# Substitutions in a minibinder against a Tox-REase-2 domain

The surface this binder covers is mostly helical, with leucine, valine and alanine side chains lying among several arginines. It belongs to a Tox-REase-2 domain-containing protein from Streptomyces.

Target sequence: MYRKPAEIAYQKRVAGYPEYEVPIPPGISAHSTLMVDGFRNRDGMAIEAKYVNTPNKPCYRSLDELRTNHRSGKKDFLYDKDRKELAKYNAALNDPRNKEMRGVETVTNNADSVAYWRVMMAAYGVKGYARYVP

Starting 80-residue minibinder: MERFRFARFASLRDIERNLRRMLRALRAAPASSYNPVEAEIFSWILADARETLERRGGSDSLFALIDEIERVVSRFEAAQ

A model of the two together, with the target as the first chain:
């Protein structure tokens, strides 16, 4: 029922392109492709939009939260979706069928999440940037 | 539950590619680019990579790659 119109609008505003489907090798996912939010032909950057509905509330995608939840072990599962997504991007970047894709730009309206995405992307070998766009 | 899950990569080649991209990114970063909390997170990820390679039979060169990344990460800690 609730698709967040603001989330859809944010994605269209920051990614600016139709969604783009890129192949990935077998074994990473049940699917043979990865859907990216946008693709910027000029520099080969796949655009990933990370909209936060309540930017004034704590977000689990911050370095402080990651550190706390990792050390406790109880909430480390919260990051599993991001790990899977980053592994797919890494696989896509390594796949010779995707030679035009040179990196990933993760864009978020949550300033605290920028450092989280930057560290997680580096950790999973996803070349690119994370940046804040309100 | 597994942390940072290098075991999810389909092949040792994919793990190697991940580590080489990580090394390139961290080498290019000035020593002030990451604080001790961020460096600690990299260290957790490298520990997971080492454990995964031990289980899956990683080559000496892959372990040397991890050692090099650990050396680069220590630079961020020393800059504090």

All structures and all effects on binding described here are computed rather than measured. Each mutant carries substitutions in the binder and is compared with its parent, the best design up to that point.

## Mutant 1

Q: Hypothetically, would p.Arg21Gly + p.Arg24Glu + p.Phe42Tyr make binding worse or better?

A: Better, by prediction, and this mutant becomes the parent. Binder Arg24 has no stable contact, whereas Glu24 forms a salt bridge with target Lys127. Also in helix 1, Gly21 gives up a hydrogen bond to target Asn94. In helix 2, Tyr42 keeps the ring's packing against target Val119 and Ala122. The new charge pair may help, but the pose shifts and no substitution is tested alone.

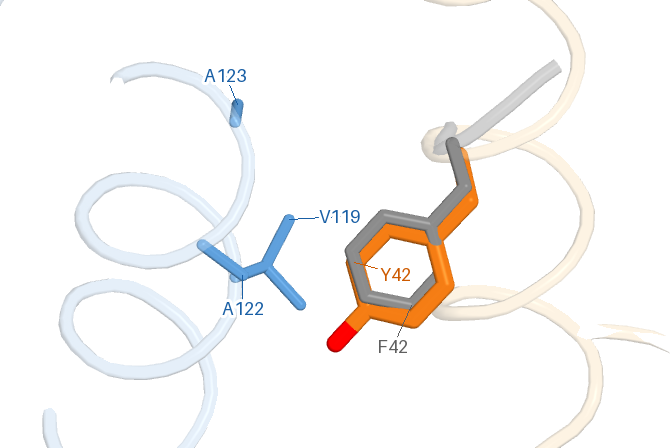
Binder p.Phe42Tyr beside target Val119, Ala122 and Ala123, with the old side chain gray, the new one orange and target residues blue. Only one of the repeated predictions is pictured each time, with dashes for its possible hydrogen bonds; a bond that most other predictions lack is treated as absent in the text.

## Mutant 2

Q: Does p.Met22Leu + p.Glu38Asp + p.Ile41Trp weaken the interaction?

A: Yes, the predicted interaction is far weaker. In the parent, Met22 touches target Ala122, Ile41 rests against target Leu66 and Val119, and Glu38 pairs with target Arg118. The mutant cannot be placed reliably, so crowding by tryptophan or a shortened acid are only possible explanations.

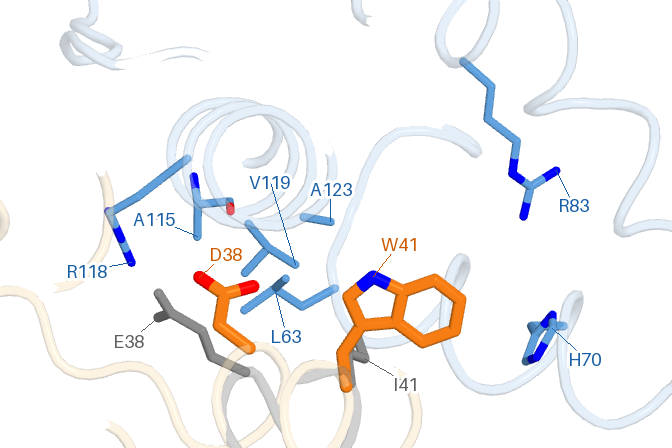
Binder p.Ile41Trp + p.Glu38Asp, overlaid on the parent's pose, near target Leu63, Arg118 and Val119.

## Mutant 3

Q: Is p.Glu38Asp alone predicted to improve on the parent?

A: No, it is a large step backward. From helix 2, binder Glu38 lies against target Leu63 and Val119 while its carboxylate meets target Arg118. Aspartate keeps the charge but is one methylene shorter. No dependable pose emerges, which suggests that reach matters here.

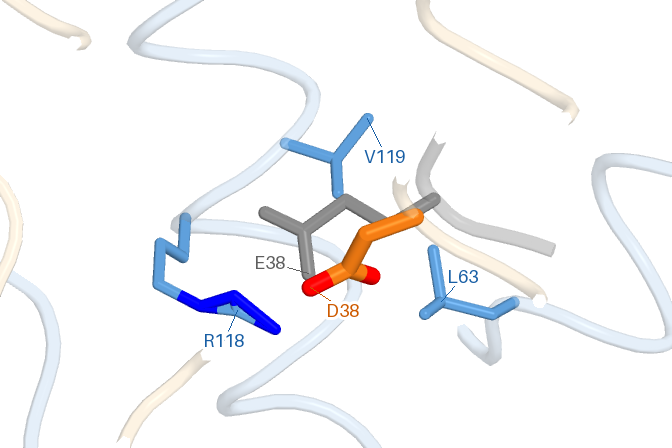
Binder p.Glu38Asp with target Leu63, Arg118 and Val119.

## Mutant 4

Q: With p.Phe4Trp + p.Glu38Gln + p.Glu40Asp, does the binder become less sticky toward the target?

A: Yes, it is predicted to be less sticky. The parent's loop residue Phe4 contacts target His70, Gly73 and Asp76, and its Glu40 pairs with target Arg67 and Arg71. Shortening that acid while neutralizing binder Glu38 could compromise the salt bridges, but the mutant's pose is uncertain and the effects cannot be separated.

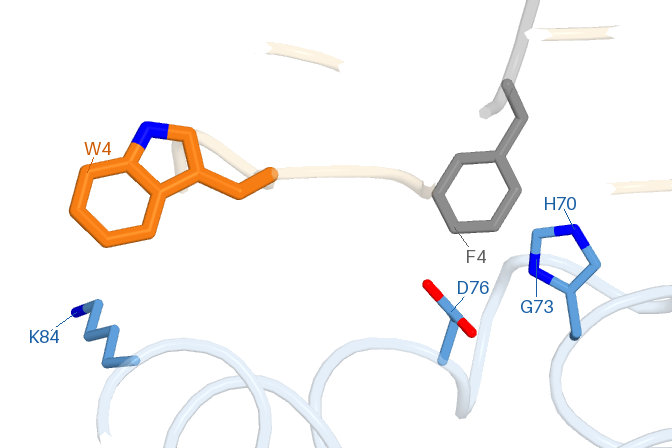
Binder p.Phe4Trp, overlaid on the parent's pose, near target His70, Gly73 and Asp76.

## Mutant 5

Q: Does p.Phe6Lys favor or disfavor binding?

A: It disfavors predicted binding. The binder's loop residue Phe6 leans on target Leu66 and His70, and its backbone hydrogen-bonds to target Tyr124. Lys6 holds no lasting contact. A flexible, charged chain probably replaces the ring poorly on these largely nonpolar surfaces.

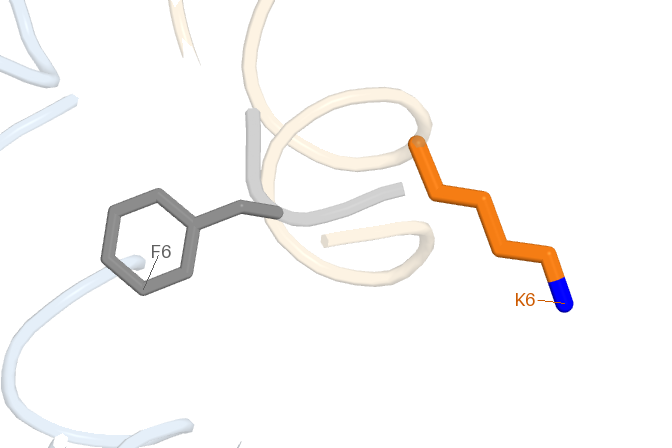
Binder p.Phe6Lys, with the parent overlaid on the mutant's pose.

## Mutant 6

Q: Would p.Glu24Met + p.Glu38Leu + p.Ile45Ser make binding worse or better?

A: Far worse, as modelled. The substitutions remove the acids that pair with target Lys127 and Arg118, and put a small polar residue where binder Ile45 meets target Ala123. Any of these losses could contribute, and there is no trustworthy pose to distinguish them.

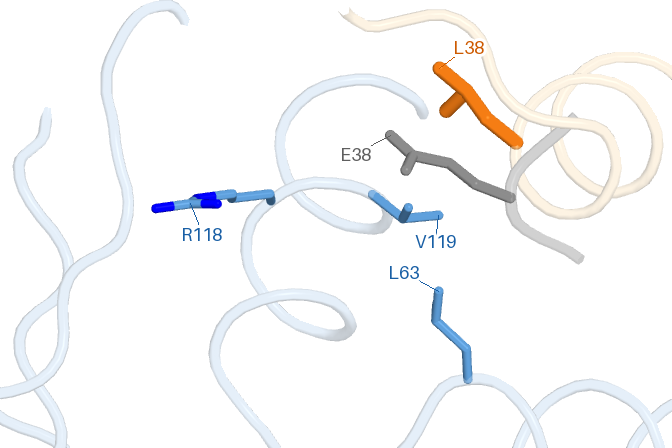
Binder p.Glu38Leu with target Leu63, Arg118 and Val119.

## Mutant 7

Q: Does p.Glu38Leu by itself weaken the interaction?

A: Yes, it weakens the computed interaction. Binder Leu38 still touches target Val119 but loses target Leu63 and the salt bridge to Arg118. Some contacts of binder Phe4 and Phe6 also disappear. Leucine costs less than aspartate, perhaps because it preserves part of glutamate's nonpolar packing.

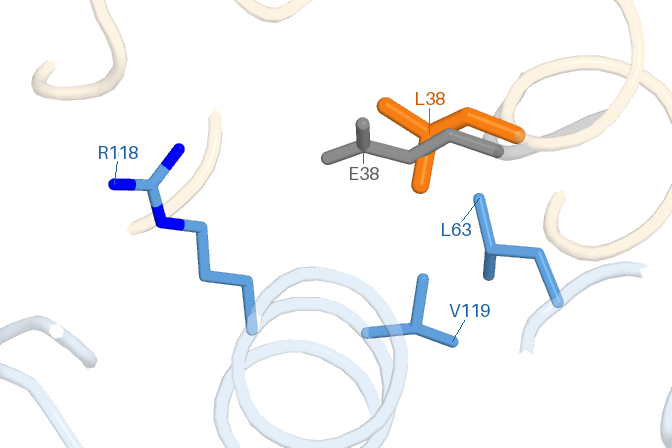
Binder p.Glu38Leu beside target Leu63, Arg118 and Val119.

## Mutant 8

Q: Is p.Ser33Tyr + p.Asn35Ala + p.Ile41Asn predicted to be an improvement?

A: No, it is a major setback. In the parent's loop, the Ser33 backbone hydrogen-bonds to target Arg118, and Asn35 grazes target Leu63. Replacing binder Ile41 would bring a polar amide toward hydrophobic target Leu66 and Val119. That is a plausible penalty, though it is not isolated and the mutant has no reliable pose.

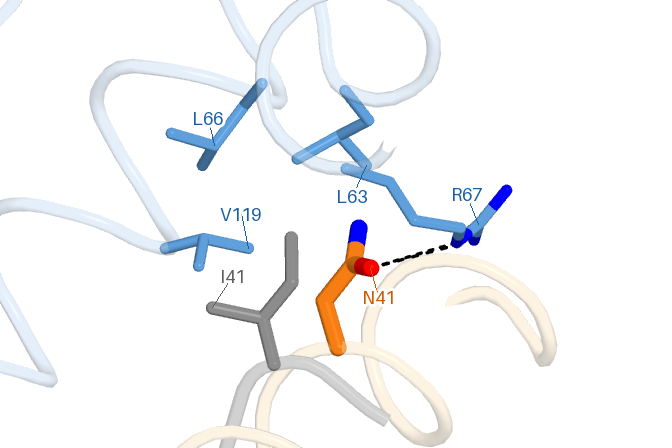
Binder p.Ile41Asn among target Leu63, Leu66, Arg67 and Val119.

## Mutant 9

Q: Does p.Phe4Thr + p.Val37Leu + p.Glu38Leu leave the binder less sticky?

A: Yes, less sticky in the prediction. Binder Val37 normally sits against target Leu63 and Arg67, but the mutant's contacts are unresolved. Leucine at binder position 38 is unfavorable alone and could explain the result, with or without the loss of the Phe4 ring.

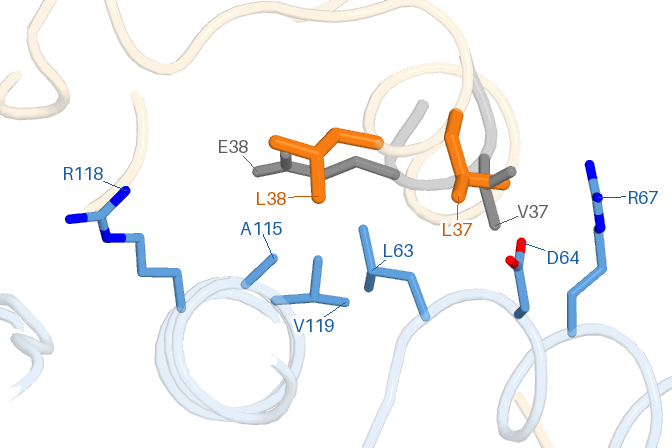
Binder p.Val37Leu + p.Glu38Leu near target Leu63, Arg67, Arg118 and Val119.

## Mutant 10

Q: Does p.Asn18Ile favor or disfavor binding?

A: It greatly favors predicted binding and is carried forward. In helix 1, binder Asn18 only brushes target Tyr124 and Gly125, whereas Ile18 nestles against target Ala87, Asn90 and Tyr124. A branched hydrocarbon probably suits this patch better than an amide that prefers water. The pose also shifts: binder Asp14, Arg17 and Met22 gain contacts with target Ile28, Ala91 and Ala123, respectively, while binder Phe4 and Phe6 lose contacts.

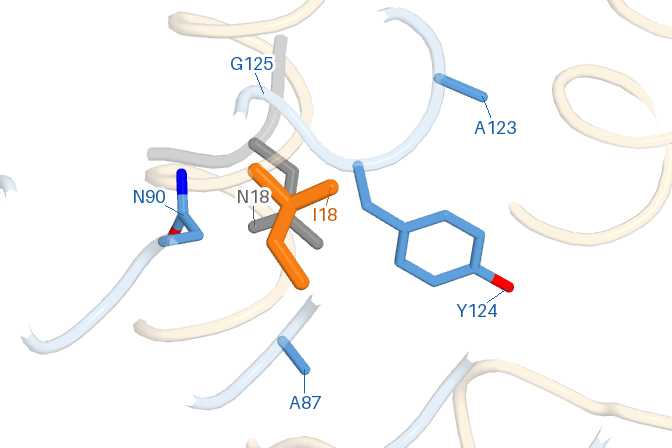
Binder p.Asn18Ile with target Ala87, Asn90 and Tyr124.

## Mutant 11

Q: Hypothetically, would p.Glu2Arg + p.Phe6Tyr + p.Trp44Phe make binding worse or better?

A: Better, as computed, and this mutant becomes the parent. Two previously unengaged loop positions find partners: binder Arg2 hydrogen-bonds to the backbone of target Arg71, and binder Tyr6 settles against target Tyr124. In helix 2, the smaller Phe44 retains target Arg67 and His70 but loses Arg71, as does binder Glu40. The gain belongs to the substitutions as a group.

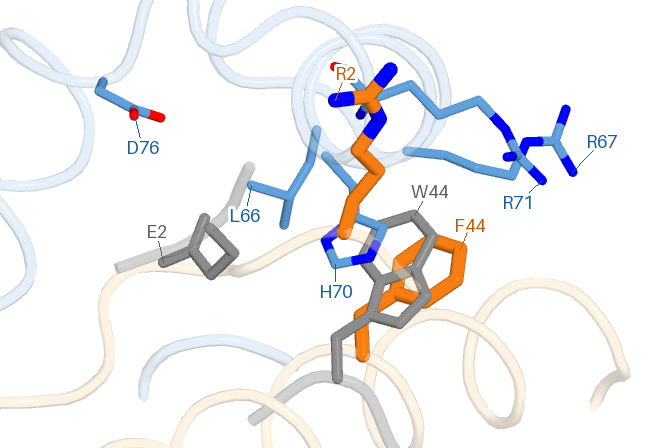
Binder p.Trp44Phe + p.Glu2Arg near target Arg67, His70 and Arg71.

## Mutant 12

Q: Does p.Tyr6Glu weaken the interaction?

A: Yes, it is expected to weaken it. Binder Glu6 loses the ring's contact with target Tyr124, and the salt bridge from binder Arg5 to target Asp76 disappears. Since lysine also fares poorly at position 6, ring loss is a likelier cause than the sign of the charge.

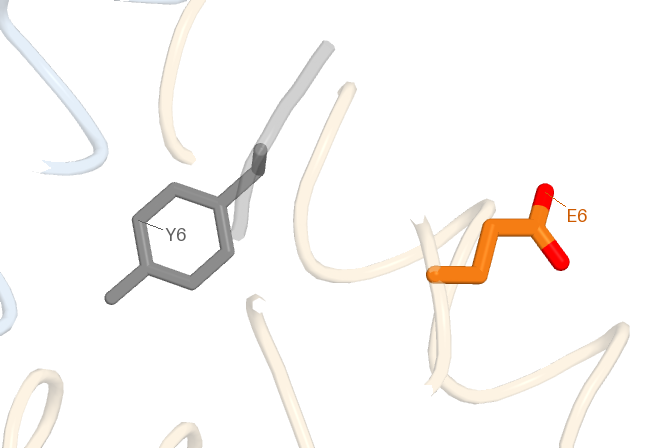
Binder p.Tyr6Glu, with the parent overlaid on the mutant's pose.

## Mutant 13

Q: Is p.Ala78Arg predicted to improve on the parent?

A: No, the two are roughly equal, and the parent stays. Neither side chain at this helix 3 position makes a persistent target contact, which fits the neutral result.

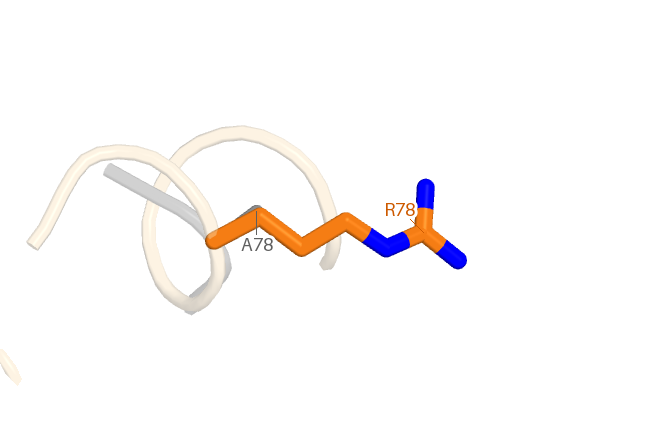
Binder p.Ala78Arg, with no target residue near enough to draw.

## Mutant 14

Q: With p.Arg2Ser, does the binder become less sticky?

A: No, it is predicted to be about equally sticky, and the parent is kept. Binder Ser2 loses the hydrogen bond to the backbone of target Arg71. That bond therefore seems to contribute little, making Arg2 an unlikely source of the gain in mutant 11.

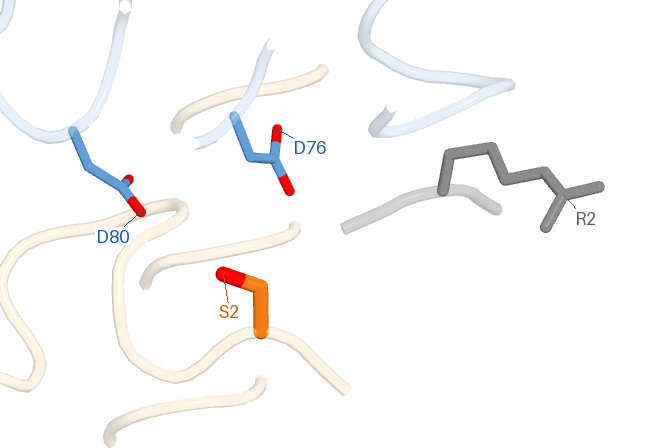
Binder p.Arg2Ser near target Asp76 and Asp80, with the parent overlaid on the mutant's pose.

## Mutant 15

Q: Does p.Asp14Gln + p.Arg17Asn + p.Val37Leu favor or disfavor binding?

A: It is predicted to do neither and is not adopted. Binder Gln14 still meets target Ile28, and binder Leu37 still meets target Leu63 and Arg67. Binder Asn17 gives up arginine's hydrogen bond to target Asn90 and most of its packing. A new salt bridge from binder Arg8 to target Asp80 may compensate.

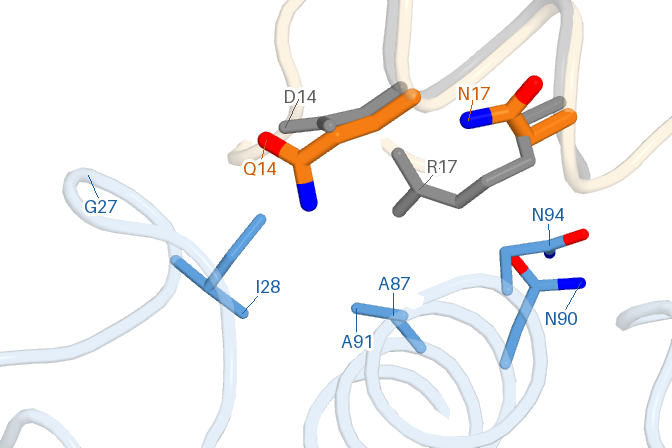
Binder p.Arg17Asn + p.Asp14Gln near target Ile28, Asn90, Ala91 and Asn94.

## Mutant 16

Q: Would p.Phe44Gln make binding worse or better?

A: Neither, by prediction, so the parent stands. Binder Gln44 stays against target His70 and trades packing on target Arg67 for a hydrogen bond to its backbone. A ring appears dispensable here.

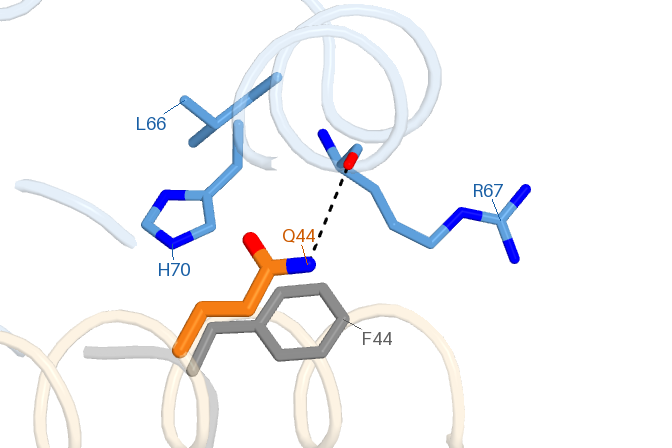
Binder p.Phe44Gln with target Leu66, Arg67 and His70.

## What this target wants

The best design is mutant 11, predicted to bind far better than the start, with a confidently modelled interface. It carries p.Glu2Arg + p.Phe6Tyr + p.Asn18Ile + p.Arg21Gly + p.Arg24Glu + p.Phe42Tyr + p.Trp44Phe.

Final sequence: MRRFRYARFASLRDIERILRGMLEALRAAPASSYNPVEAEIYSFILADARETLERRGGSDSLFALIDEIERVVSRFEAAQ

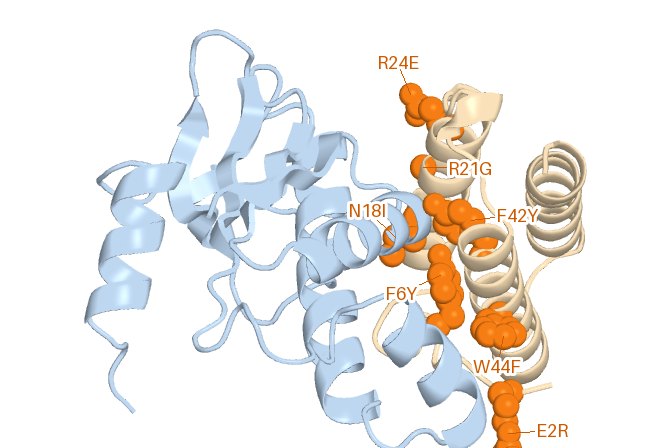
The final complex, with the target pale blue, the binder pale orange and side chains that differ from the start as orange spheres.

The predictions most clearly favor three binder features: hydrophobic isoleucine at position 18 against target Ala87, Asn90 and Tyr124; an aromatic ring at position 6 near target Tyr124; and glutamate at position 38, long enough to touch target Val119 and pair with Arg118. Binder Ile41, Tyr42 and Ile45 cover further nonpolar target surface, although their individual contributions are untested. Binder positions 2, 44 and 78 tolerate the single substitutions tried, and 14, 17 and 37 tolerate a joint change.

The predictions argue against a charged residue at binder position 6, a return to asparagine at 18, and shortening or neutralizing Glu38. More tentatively, they discourage bulky or polar replacements for binder Ile41 and a small polar one for Ile45.